The target was an HMA domain-containing protein from Burkholderiales.

Target sequence: MQEQFKVEGMSCQHCVKAVTQAIQDLDPDAQVKIDLPSGRVDVSAASPREEIRQAIQEAGYQAA

Starting antibody Fv, with its heavy chain (HC) and light chain (LC) each numbered sequentially: VH: QVQLVQSGAEVVKPGASVKVSCKASGYAFGGNVIHWVRQAPGQGLEWIGSIHTINGNTNYAQKFQGRATLTVDTSISTAYMELSRLRSDDTAVYYCTRRYYGDGESPFVWGKGTTVTVSS VL: DIVMTQTPLSLSVTPGQPASISCKSSQSLDLYNRKNRVSWYLQKPGQSPQSLIYKASTRASGVPDRFSGSGSGTDFTLKISRVEAEDVGVYYCGQLHNLTLTFGSGTKVEIK

In silico complex, binder last:
């Protein structure tokens, strides 16, 4: 599945790594692309959108 | 790397309130979910609640709903837990903890605890 | 809320012998069990809890390989292949779901 999120709270490269890792902790085969200036996060994963959104939020970021 | 530094021990009377702080040291307070957990003498770990630092949303264990208040001050990288209408059975060590993402790892990091003693 | 049922409540172990601690959740952790939101903590005497295992089976940095975690769905296990004196303390399982963190009742491990 392909999912796209607008993620708030990412201000630095550590934040990018944290969001990426949180998604990959959920789904180790997930492919994650993050555009830091826009906060856009593109995810290719088997997990449903809501599960990916919850993983981002549990890592401490806000996903729409 | 990240350390959670908690405020000092408190001795308070029944019916009063206490406010415990938890300051994150390190690069960025950033996106964070801070959990508060207590441990009465000789007892296990009891979750109080959590606060999401970006959106301010809180979750409380039912037992603490209405008595616990979680807040954050992002300007000083500090989370707070306030517990009101204290009773003797609120005597415990109060911990903050968070999941820390770094270097391919994501373990929980724990504060050292704040002892709160409720004594008449 | 998800309840974590931890057994046994205490273990008295001869040094060098194995130990096994069980934790059972009241419901499967989400529809997609791939999340593995279970952690194990060790609280040594007089200390705060410390992460031992996270994601059900991943050892935290610095944790010896005699510790292993396993399980899925509702059933999770911590094993110590050879108990040593420094392993004394209280072990807790915990799980994180929907920003809520819950713990088992703890297992006290002693050397006999």
């Amino acid at each position: 599945m392909q999912e796209q999120f607008k993620v708030e709270g990412m201000s630095c490269q550590h934040c990018v790594k944290a969001v990426t890792q949180a998604i990959q902790d959920l789904d180790p085969d997930a492919q994650v692309k993050i555009d830091l200036p826009s906060g856009r996060v593109d995810v290719s994963a088997a997990s449903p959108r809501e599960e990916i959104r919850q993983a981002i939020q549990e890592a401490g970021y806000q996903a729409a | 790397q990240v350390q959670l530094v908690q405020s000092g021990a408190e001795v308070v009377k029944p019916g009063a309130s206490v406010k415990v702080s938890c300051k994150a040291s390190g690069y960025a307070f950033g996106g964070n979910v801070i959990h508060w957990v207590r441990q009465a003498p000789g007892q296990g770990l009891e979750w109080i609640g959590s606060i999401h630092t970006i959106n301010g949303n809180t979750n409380y264990a039912q037992k603490f709903q209405g008595r616990a208040t979680l807040t954050v001050d992002t300007s000083i990288s500090t989370a707070y837990m306030e517990l009101s209408r204290l009773r003797s059975d609120d005597t415990a060590v109060y911990y903050c903890t968070r999941r820390y993402y770094g270097d391919g790892e994501s373990p929980f990091v724990w504060g050292k605890g704040t002892t709160v003693t409720v004594s008449s | 809320d998800i309840v974590m049922t931890q057994t046994p409540l205490s273990l008295s172990v001869t040094p060098g012998q194995p130990a096994s601690i069980s934790c059972k959740s009241s419901q499967s952790l989400d529809l997609y069990n791939r999340k593995n939101r279970v952690s194990w903590y060790l609280q040594k005497p007089g200390q705060s809890p410390q992460s031992l295992i996270y994601k059900a089976s991943t050892r935290a940095s610095g944790v010896p390989d005699r510790f292993s975690g396993s399980g899925s769905g509702t059933d999770f296990t911590l094993k110590i292949s050879r108990v040593e004196a420094e392993d004394v303390g209280v072990y807790y399982c915990g799980q994180l779901h929907n920003l809520t963190l819950t713990f088992g009742s703890g297992t006290k491990v002693e050397i006999k």

All structures and binding outcomes were predictions from modeled interfaces, not measurements.

## Step 1: HC E105N + LC R37Y

Predicted affinity for the HC E105N + LC R37Y variant fell below that of the starting design, which remained the current lead. HC E105 in CDR-H3 had hydrogen-bonded through its backbone to target Q21, and LC R37 in CDR-L1 had formed a salt bridge with target E58. Tyrosine could not supply that positive charge, but the variant could not be placed reliably, leaving the cause uncertain.

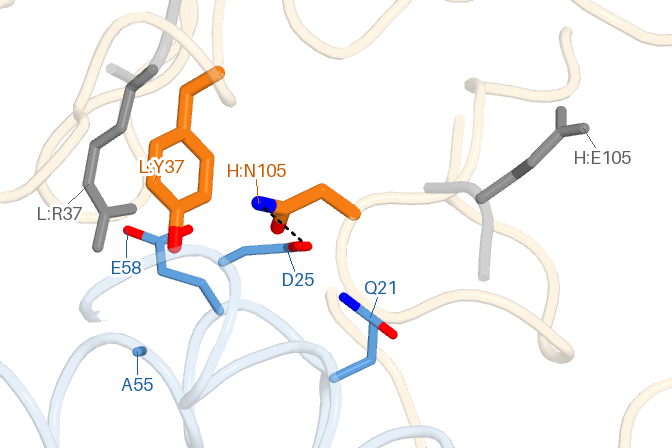
LC R37Y and HC E105N near target Q21, D25 and E58, with old side chains gray, new ones orange and target residues blue. Here and below, any dashes link polar atoms that lie close in one sampled model; the discussion ignores those that don't recur across predictions.

## Step 2: HC G31D + HC Y101D

The binder carrying HC G31D + HC Y101D fell far short of the current lead in predicted binding. No dependable pose emerged. HC G31 in CDR-H1 had only grazed the target, whereas HC Y101 in CDR-H3 had rested against the helical target residues A18, Q21, A22 and A59. Aspartate was probably a poor replacement for a broad ring on this alanine-rich surface.

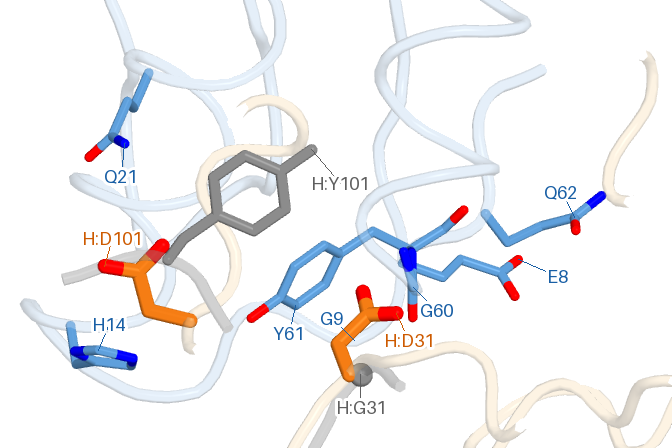
HC Y101D and HC G31D overlaid on the earlier pose, near target H14, Q21 and Y61.

## Step 3: HC G31F + LC D30Y

Following HC G31F + LC D30Y, the target was expected to be bound less well than by the current lead. HC F31 found no lasting partner, and LC Y30 in CDR-L1 merely brushed target E51. Meanwhile, the backbone hydrogen bond between HC N32 and target G60 disappeared, suggesting that the added bulk disturbed the fit without providing useful packing.

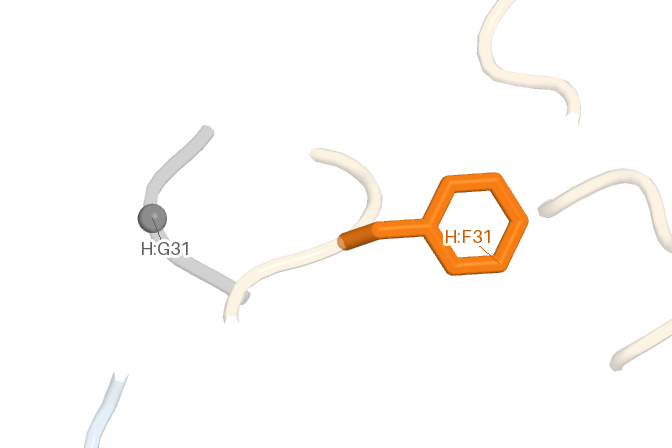
HC G31F, with the old binder overlaid on the new pose and no target residue close enough to draw.

## Step 4: HC G31S + LC K35R

Predicted affinity went down with HC G31S + LC K35R. LC K35 in CDR-L1 had made no consistent target contact, and the variant's pose was uncertain, so contacts did not explain the decline. One possibility was that HC position 31 needed the backbone freedom of glycine.

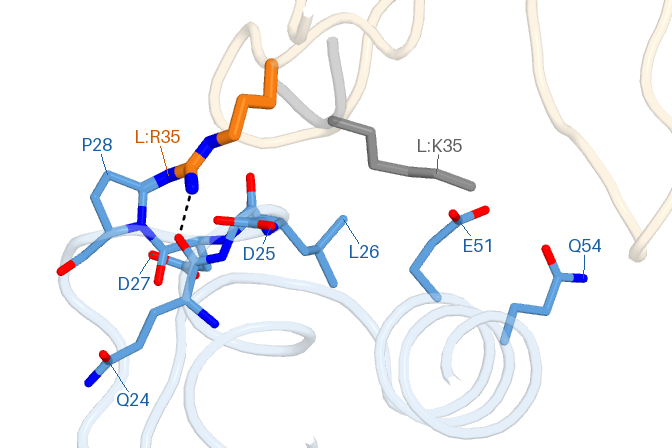
LC K35R near target D25, D27 and E51.

## Step 5: HC G102P + LC Y32R

The HC G102P + LC Y32R variant was predicted to bind far more weakly than the current lead. LC Y32 in CDR-L1 had packed against target P48 and E51, while HC G102 lay lightly against target H14 and Q21. Removing the ring or stiffening CDR-H3 with proline could each have been costly, but no reliable pose was available to distinguish them.

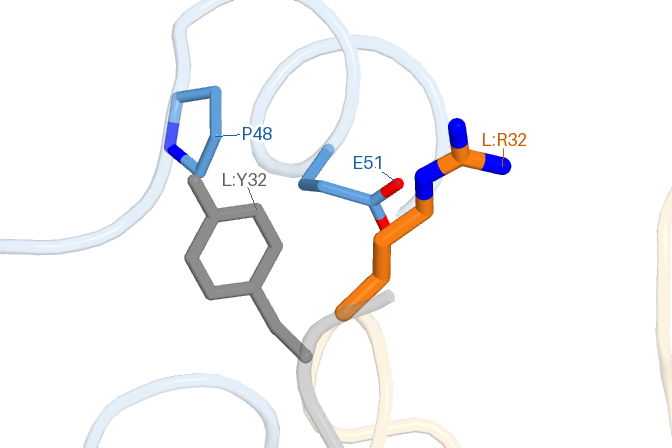
LC Y32R overlaid on the earlier pose, beside target P48 and E51.

## Step 6: HC F29S + HC N55K

After HC F29S + HC N55K, the target was expected to be bound more tightly, and this variant became the current lead. In CDR-H2, HC N55 had hydrogen-bonded to target Q62. The longer, positive lysine gave up that bond but kept the packing and reached target E8 to form a salt bridge. HC I54 also gained packing against Q62.

In CDR-H1, HC S29 just reached target C12, where the phenylalanine had had no regular partner. The new charge pair may have helped, although neither substitution was tested alone.

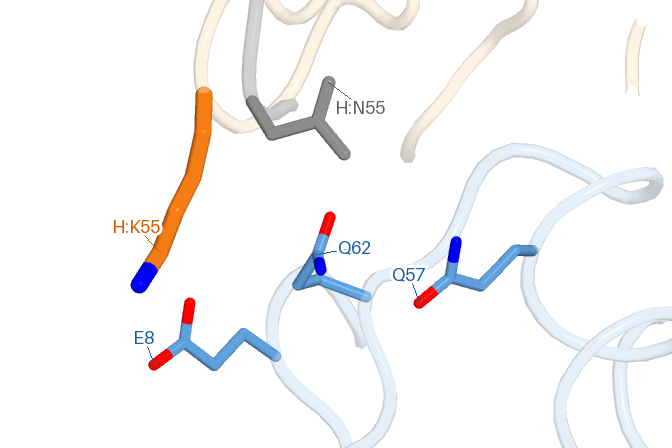
HC N55K near target E8 and Q62.

## Step 7: LC R34Y + LC N98P

Predicted affinity dropped sharply for LC R34Y + LC N98P, and the pose became unreliable. LC R34 in CDR-L1 had formed a salt bridge with target E51, and the backbone of LC N98 in CDR-L3 had hydrogen-bonded to target Q54 and E58. Tyrosine lacks the charge and proline lacks a backbone NH, so both may have weakened the hold on this acidic helix.

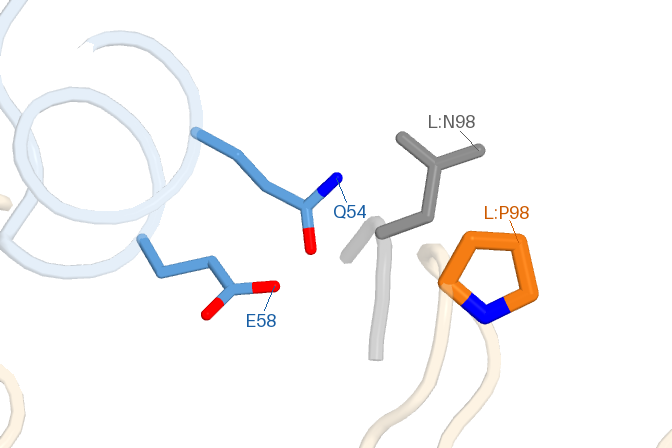
LC N98P overlaid on the earlier pose, beside target Q54 and E58.

## Step 8: HC I54R + HC Y100L

The binder with HC I54R + HC Y100L trailed the current lead by a wide margin in predicted binding. HC I54 had packed against the target loop residues G9 and Q62, and HC Y100 in CDR-H3 had skimmed target H14. A long, charged arginine may have fitted poorly in place of compact isoleucine, though the new contacts could not be established.

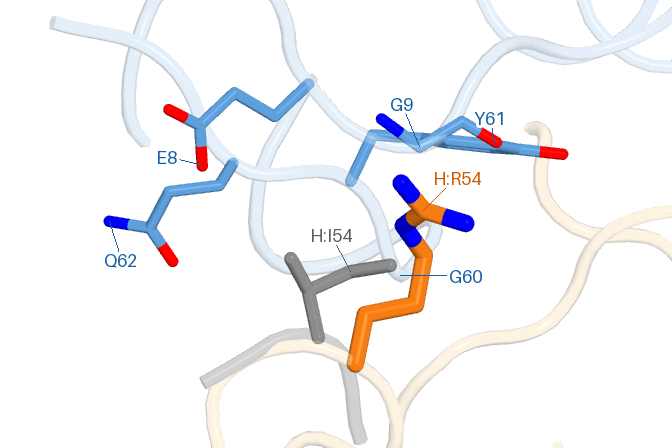
HC I54R overlaid on the earlier pose, near target E8, G9 and Q62.

## Step 9: HC K55L + HC G104N

Following HC K55L + HC G104N, modeled binding was much weaker than for the current lead. HC L55 still packed against target Q62 but could offer neither a salt bridge to target E8 nor a side-chain hydrogen bond. In CDR-H3, HC N104 preserved the glycine's backbone bond to target Q21.

Elsewhere, HC N32 lost its bond to target G60, and HC H52 exchanged its contacts with target Q57 for a bond to the G60 backbone. The cost therefore seemed to extend beyond one charge pair.

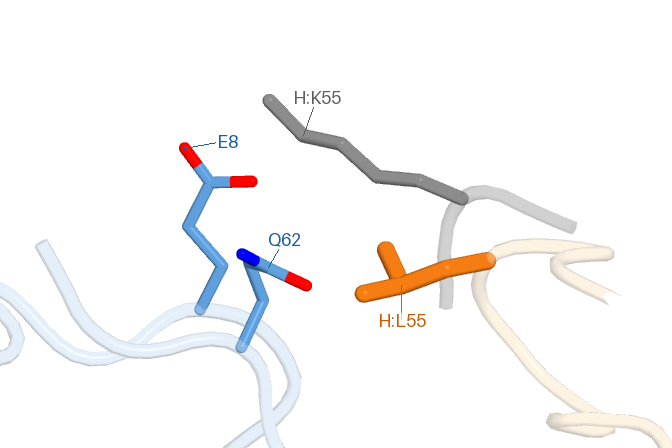
HC K55L near target E8 and Q62.

## Step 10: HC D103F + LC L99F

Predicted affinity declined with HC D103F + LC L99F. In CDR-L3, LC F99 retained the leucine's contacts with target E58 and added packing against target Q57, while HC F103 in CDR-H3 lost the aspartate's faint contact with target Q21. CDR-L1 also lost hydrogen bonds to the backbone of target D25 and L26, and a salt bridge from LC R37 to target E51. These losses probably outweighed the extra packing.

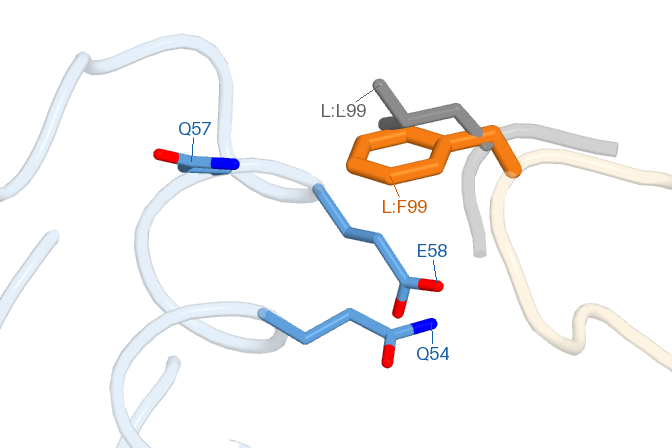
LC L99F beside target Q54, Q57 and E58.

## Step 11: HC H52L + HC E105R

The binder carrying HC H52L + HC E105R outperformed the current lead in predicted binding and replaced it. In CDR-H2, HC L52 gave up the histidine's hydrogen bonds to the backbone of target Q57 and Y61 but still packed against target G60, Y61 and Q62. New bonds joined the HC G31 backbone to Y61 and HC N57 to Q62, suggesting that leucine let its neighbors settle against this loop.

HC R105 kept the backbone bond to target Q21. Its positive charge may have suited the nearby target D25, although no salt bridge appeared.

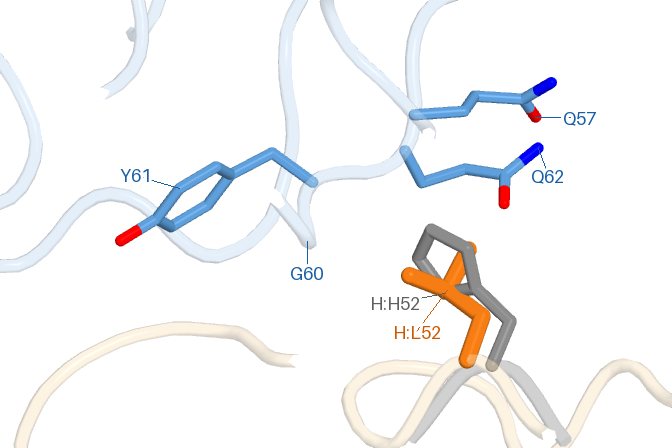
HC H52L beside target Q57, G60, Y61 and Q62.

## Step 12: HC K55N + LC R37H

After HC K55N + LC R37H, the target was expected to be bound better still, and both substitutions entered the current lead. Restoring HC N55 traded the salt bridge with target E8 for a hydrogen bond to target Q62. LC H37 made no persistent contact, whereas the arginine had paired with target E51 and E58.

The contacts did not explain the gain. Evidently these salt bridges were dispensable in this background, which cautioned against crediting step 6 to the lysine alone, or blaming step 1 solely on lost charge.

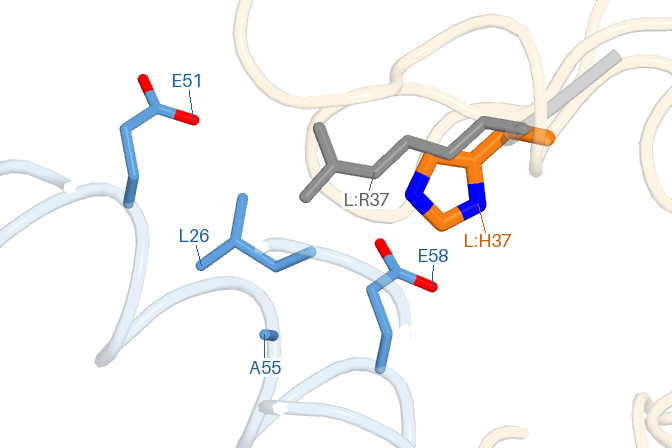
LC R37H near target L26, E51 and E58.

## Step 13: HC Y100H + HC G104Q

Predicted affinity for HC Y100H + HC G104Q went down. HC H100 lost the tyrosine's packing against target H14, and HC Q104 exchanged a backbone bond to target Q21 for packing against target D25. Although HC R105 gained a salt bridge with D25, HC Y101 lost contact with target A18, Q21 and A22. CDR-H3 appeared to have shifted out of its seat on the helix.

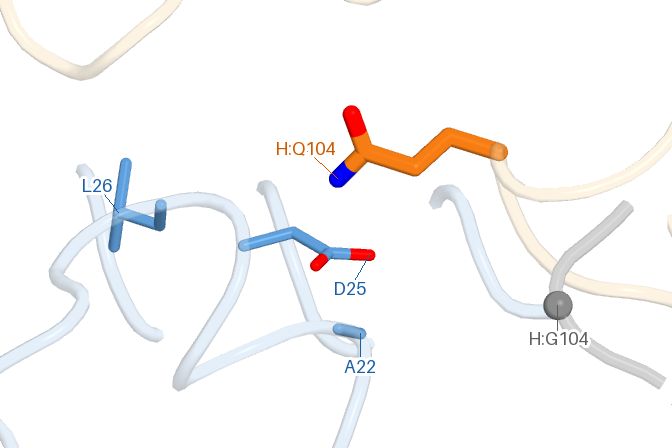
HC G104Q near target A22, D25 and L26, with the old binder overlaid on the new pose.

## Step 14: HC L52F + LC Y32L

The HC L52F + LC Y32L variant fell far behind the current lead in modeled binding. HC F52 touched more of the target, adding Q57 and Y61, but HC N55 and HC N57 both lost their hydrogen bonds to target Q62, perhaps displaced by the ring. LC L32 kept contact with target E51 but no longer covered target L26 and P48, as the broader tyrosine had.

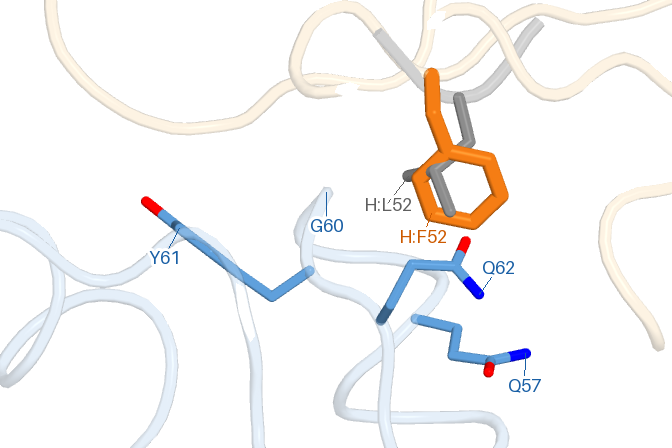
HC L52F beside target Q57, G60, Y61 and Q62.

## Step 15: HC S29A + HC G31Q

Following HC S29A + HC G31Q, weaker binding was predicted than for the current lead. HC A29, like the serine, remained at the edge of the interface. HC Q31 packed against target Y61 in place of the glycine's backbone bond, while HC L52 lost target G60 and HC N57 lost its bond to target Q62. A side chain at HC position 31 again seemed hard to accommodate.

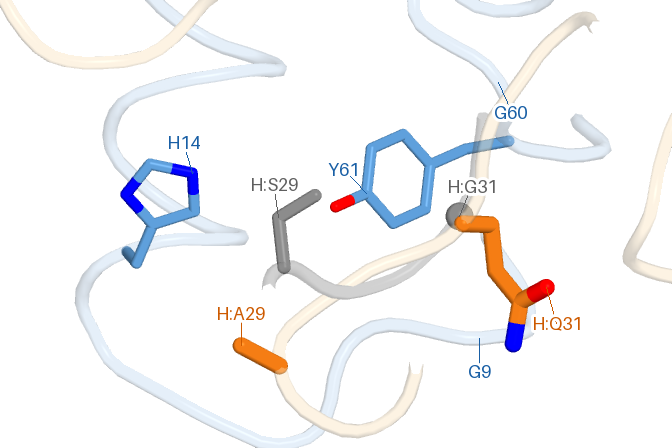
HC G31Q and HC S29A near target G9, H14 and Y61.

## Step 16: HC D103L + LC L96Y

Predicted affinity fell steeply with HC D103L + LC L96Y. HC L103 gained packing against target A18, but neighboring HC G102 lost its backbone bond to target Q21. In CDR-L3, LC Y96 packed against target E58 just as leucine had. A disturbed CDR-H3 was a plausible cause, though the contacts hardly accounted for so large a decline.

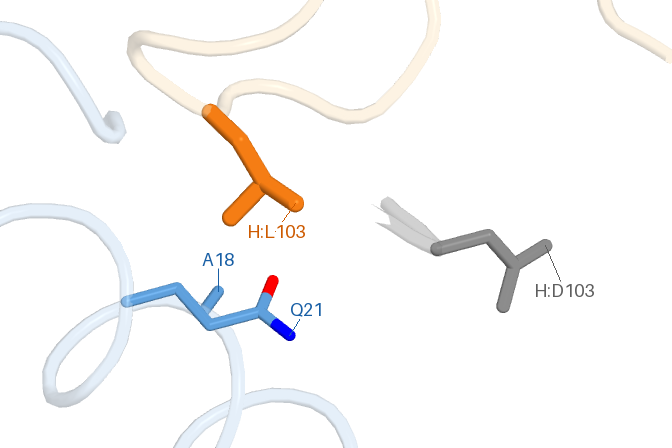
HC D103L near target A18 and Q21, with the old binder overlaid on the new pose.

## Step 17: HC N57G + HC G104R

The binder with HC N57G + HC G104R was predicted to bind much less well than the current lead. Removing the HC N57 side chain removed a hydrogen bond to target Q62. HC R104 only grazed target D25 and lost the backbone bond to target Q21. As in step 13, HC Y101 came away from target A18, Q21 and A22, suggesting that long side chains at HC position 104 unseated the loop.

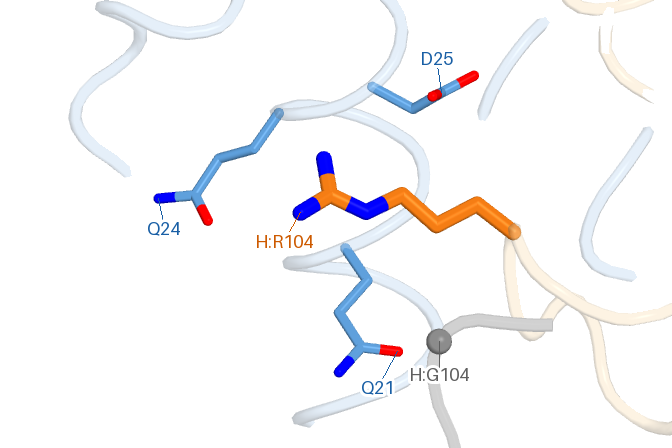
HC G104R near target Q21, Q24 and D25, with the old binder overlaid on the new pose.

## Step 18: HC Y27D + HC S106Q

After HC Y27D + HC S106Q, modeled binding was weaker than for the current lead. HC D27 in CDR-H1 lost the tyrosine's packing against target H14, and HC Q106 in CDR-H3 lost the serine's light contacts with target Q21 and D25. HC Y101, HC G102 and HC R105 all lost contacts with Q21 as well, which probably loosened the grip on that helix.

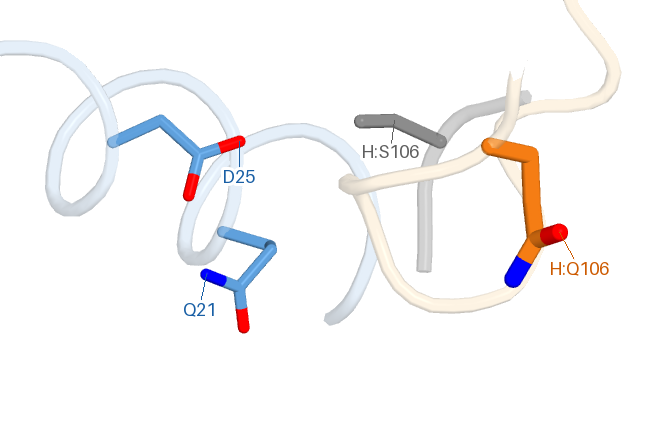
HC S106Q near target Q21 and D25.

## The final design

The best design overall came from step 12 and was predicted to bind far better than the starting Fv, with a confidently modeled interface. It carried HC F29S + HC H52L + HC E105R + LC R37H, with HC position 55 returned to asparagine.

Final sequence: VH: QVQLVQSGAEVVKPGASVKVSCKASGYASGGNVIHWVRQAPGQGLEWIGSILTINGNTNYAQKFQGRATLTVDTSISTAYMELSRLRSDDTAVYYCTRRYYGDGRSPFVWGKGTTVTVSS VL: DIVMTQTPLSLSVTPGQPASISCKSSQSLDLYNRKNHVSWYLQKPGQSPQSLIYKASTRASGVPDRFSGSGSGTDFTLKISRVEAEDVGVYYCGQLHNLTLTFGSGTKVEIK

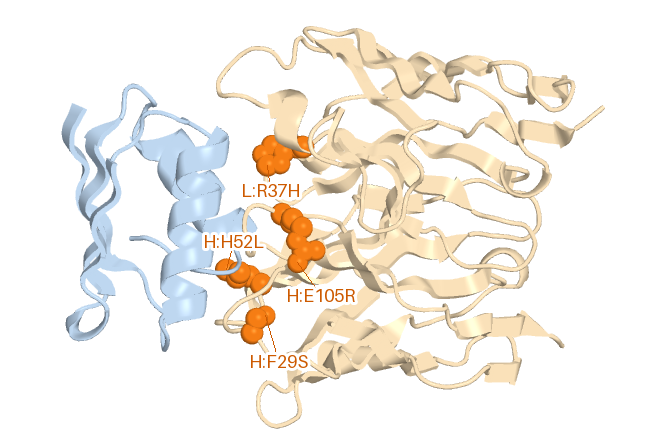
The final complex, with the target pale blue, the binder pale orange and side chains that differ from the start as orange spheres.

## What the predictions favored

Because substitutions came in pairs, preferences at single positions remained inferences. On the target helix spanning H14 to L26, the predictions favored tyrosines at HC 27 and HC 100 against H14, and HC Y101 across A18, Q21 and A22. The backbones of HC G102, HC G104 and HC R105 bonded to target Q21.

At the target loop from G60 to Q62, they favored glycine at HC 31, medium-sized aliphatic residues at HC 52 and HC 54, and hydrogen-bonding asparagines at HC 55 and HC 57. On the light-chain side, they favored the LC Y32 ring over target L26, P48 and E51, and leucines at LC 96 and LC 99 against target E58. LC R34 and LC K55 supplied positive partners for target E51 and D25, respectively.

The changes to avoid were replacing the glycines at HC 31, 102 and 104, removing the contacting tyrosines, putting proline at LC 98, and adding hydrophobic bulk at HC 103 or aromatic rings at HC 52, LC 96 and LC 99. An extra contact or salt bridge did not reliably improve predicted binding, especially when neighboring packing or hydrogen bonds were lost.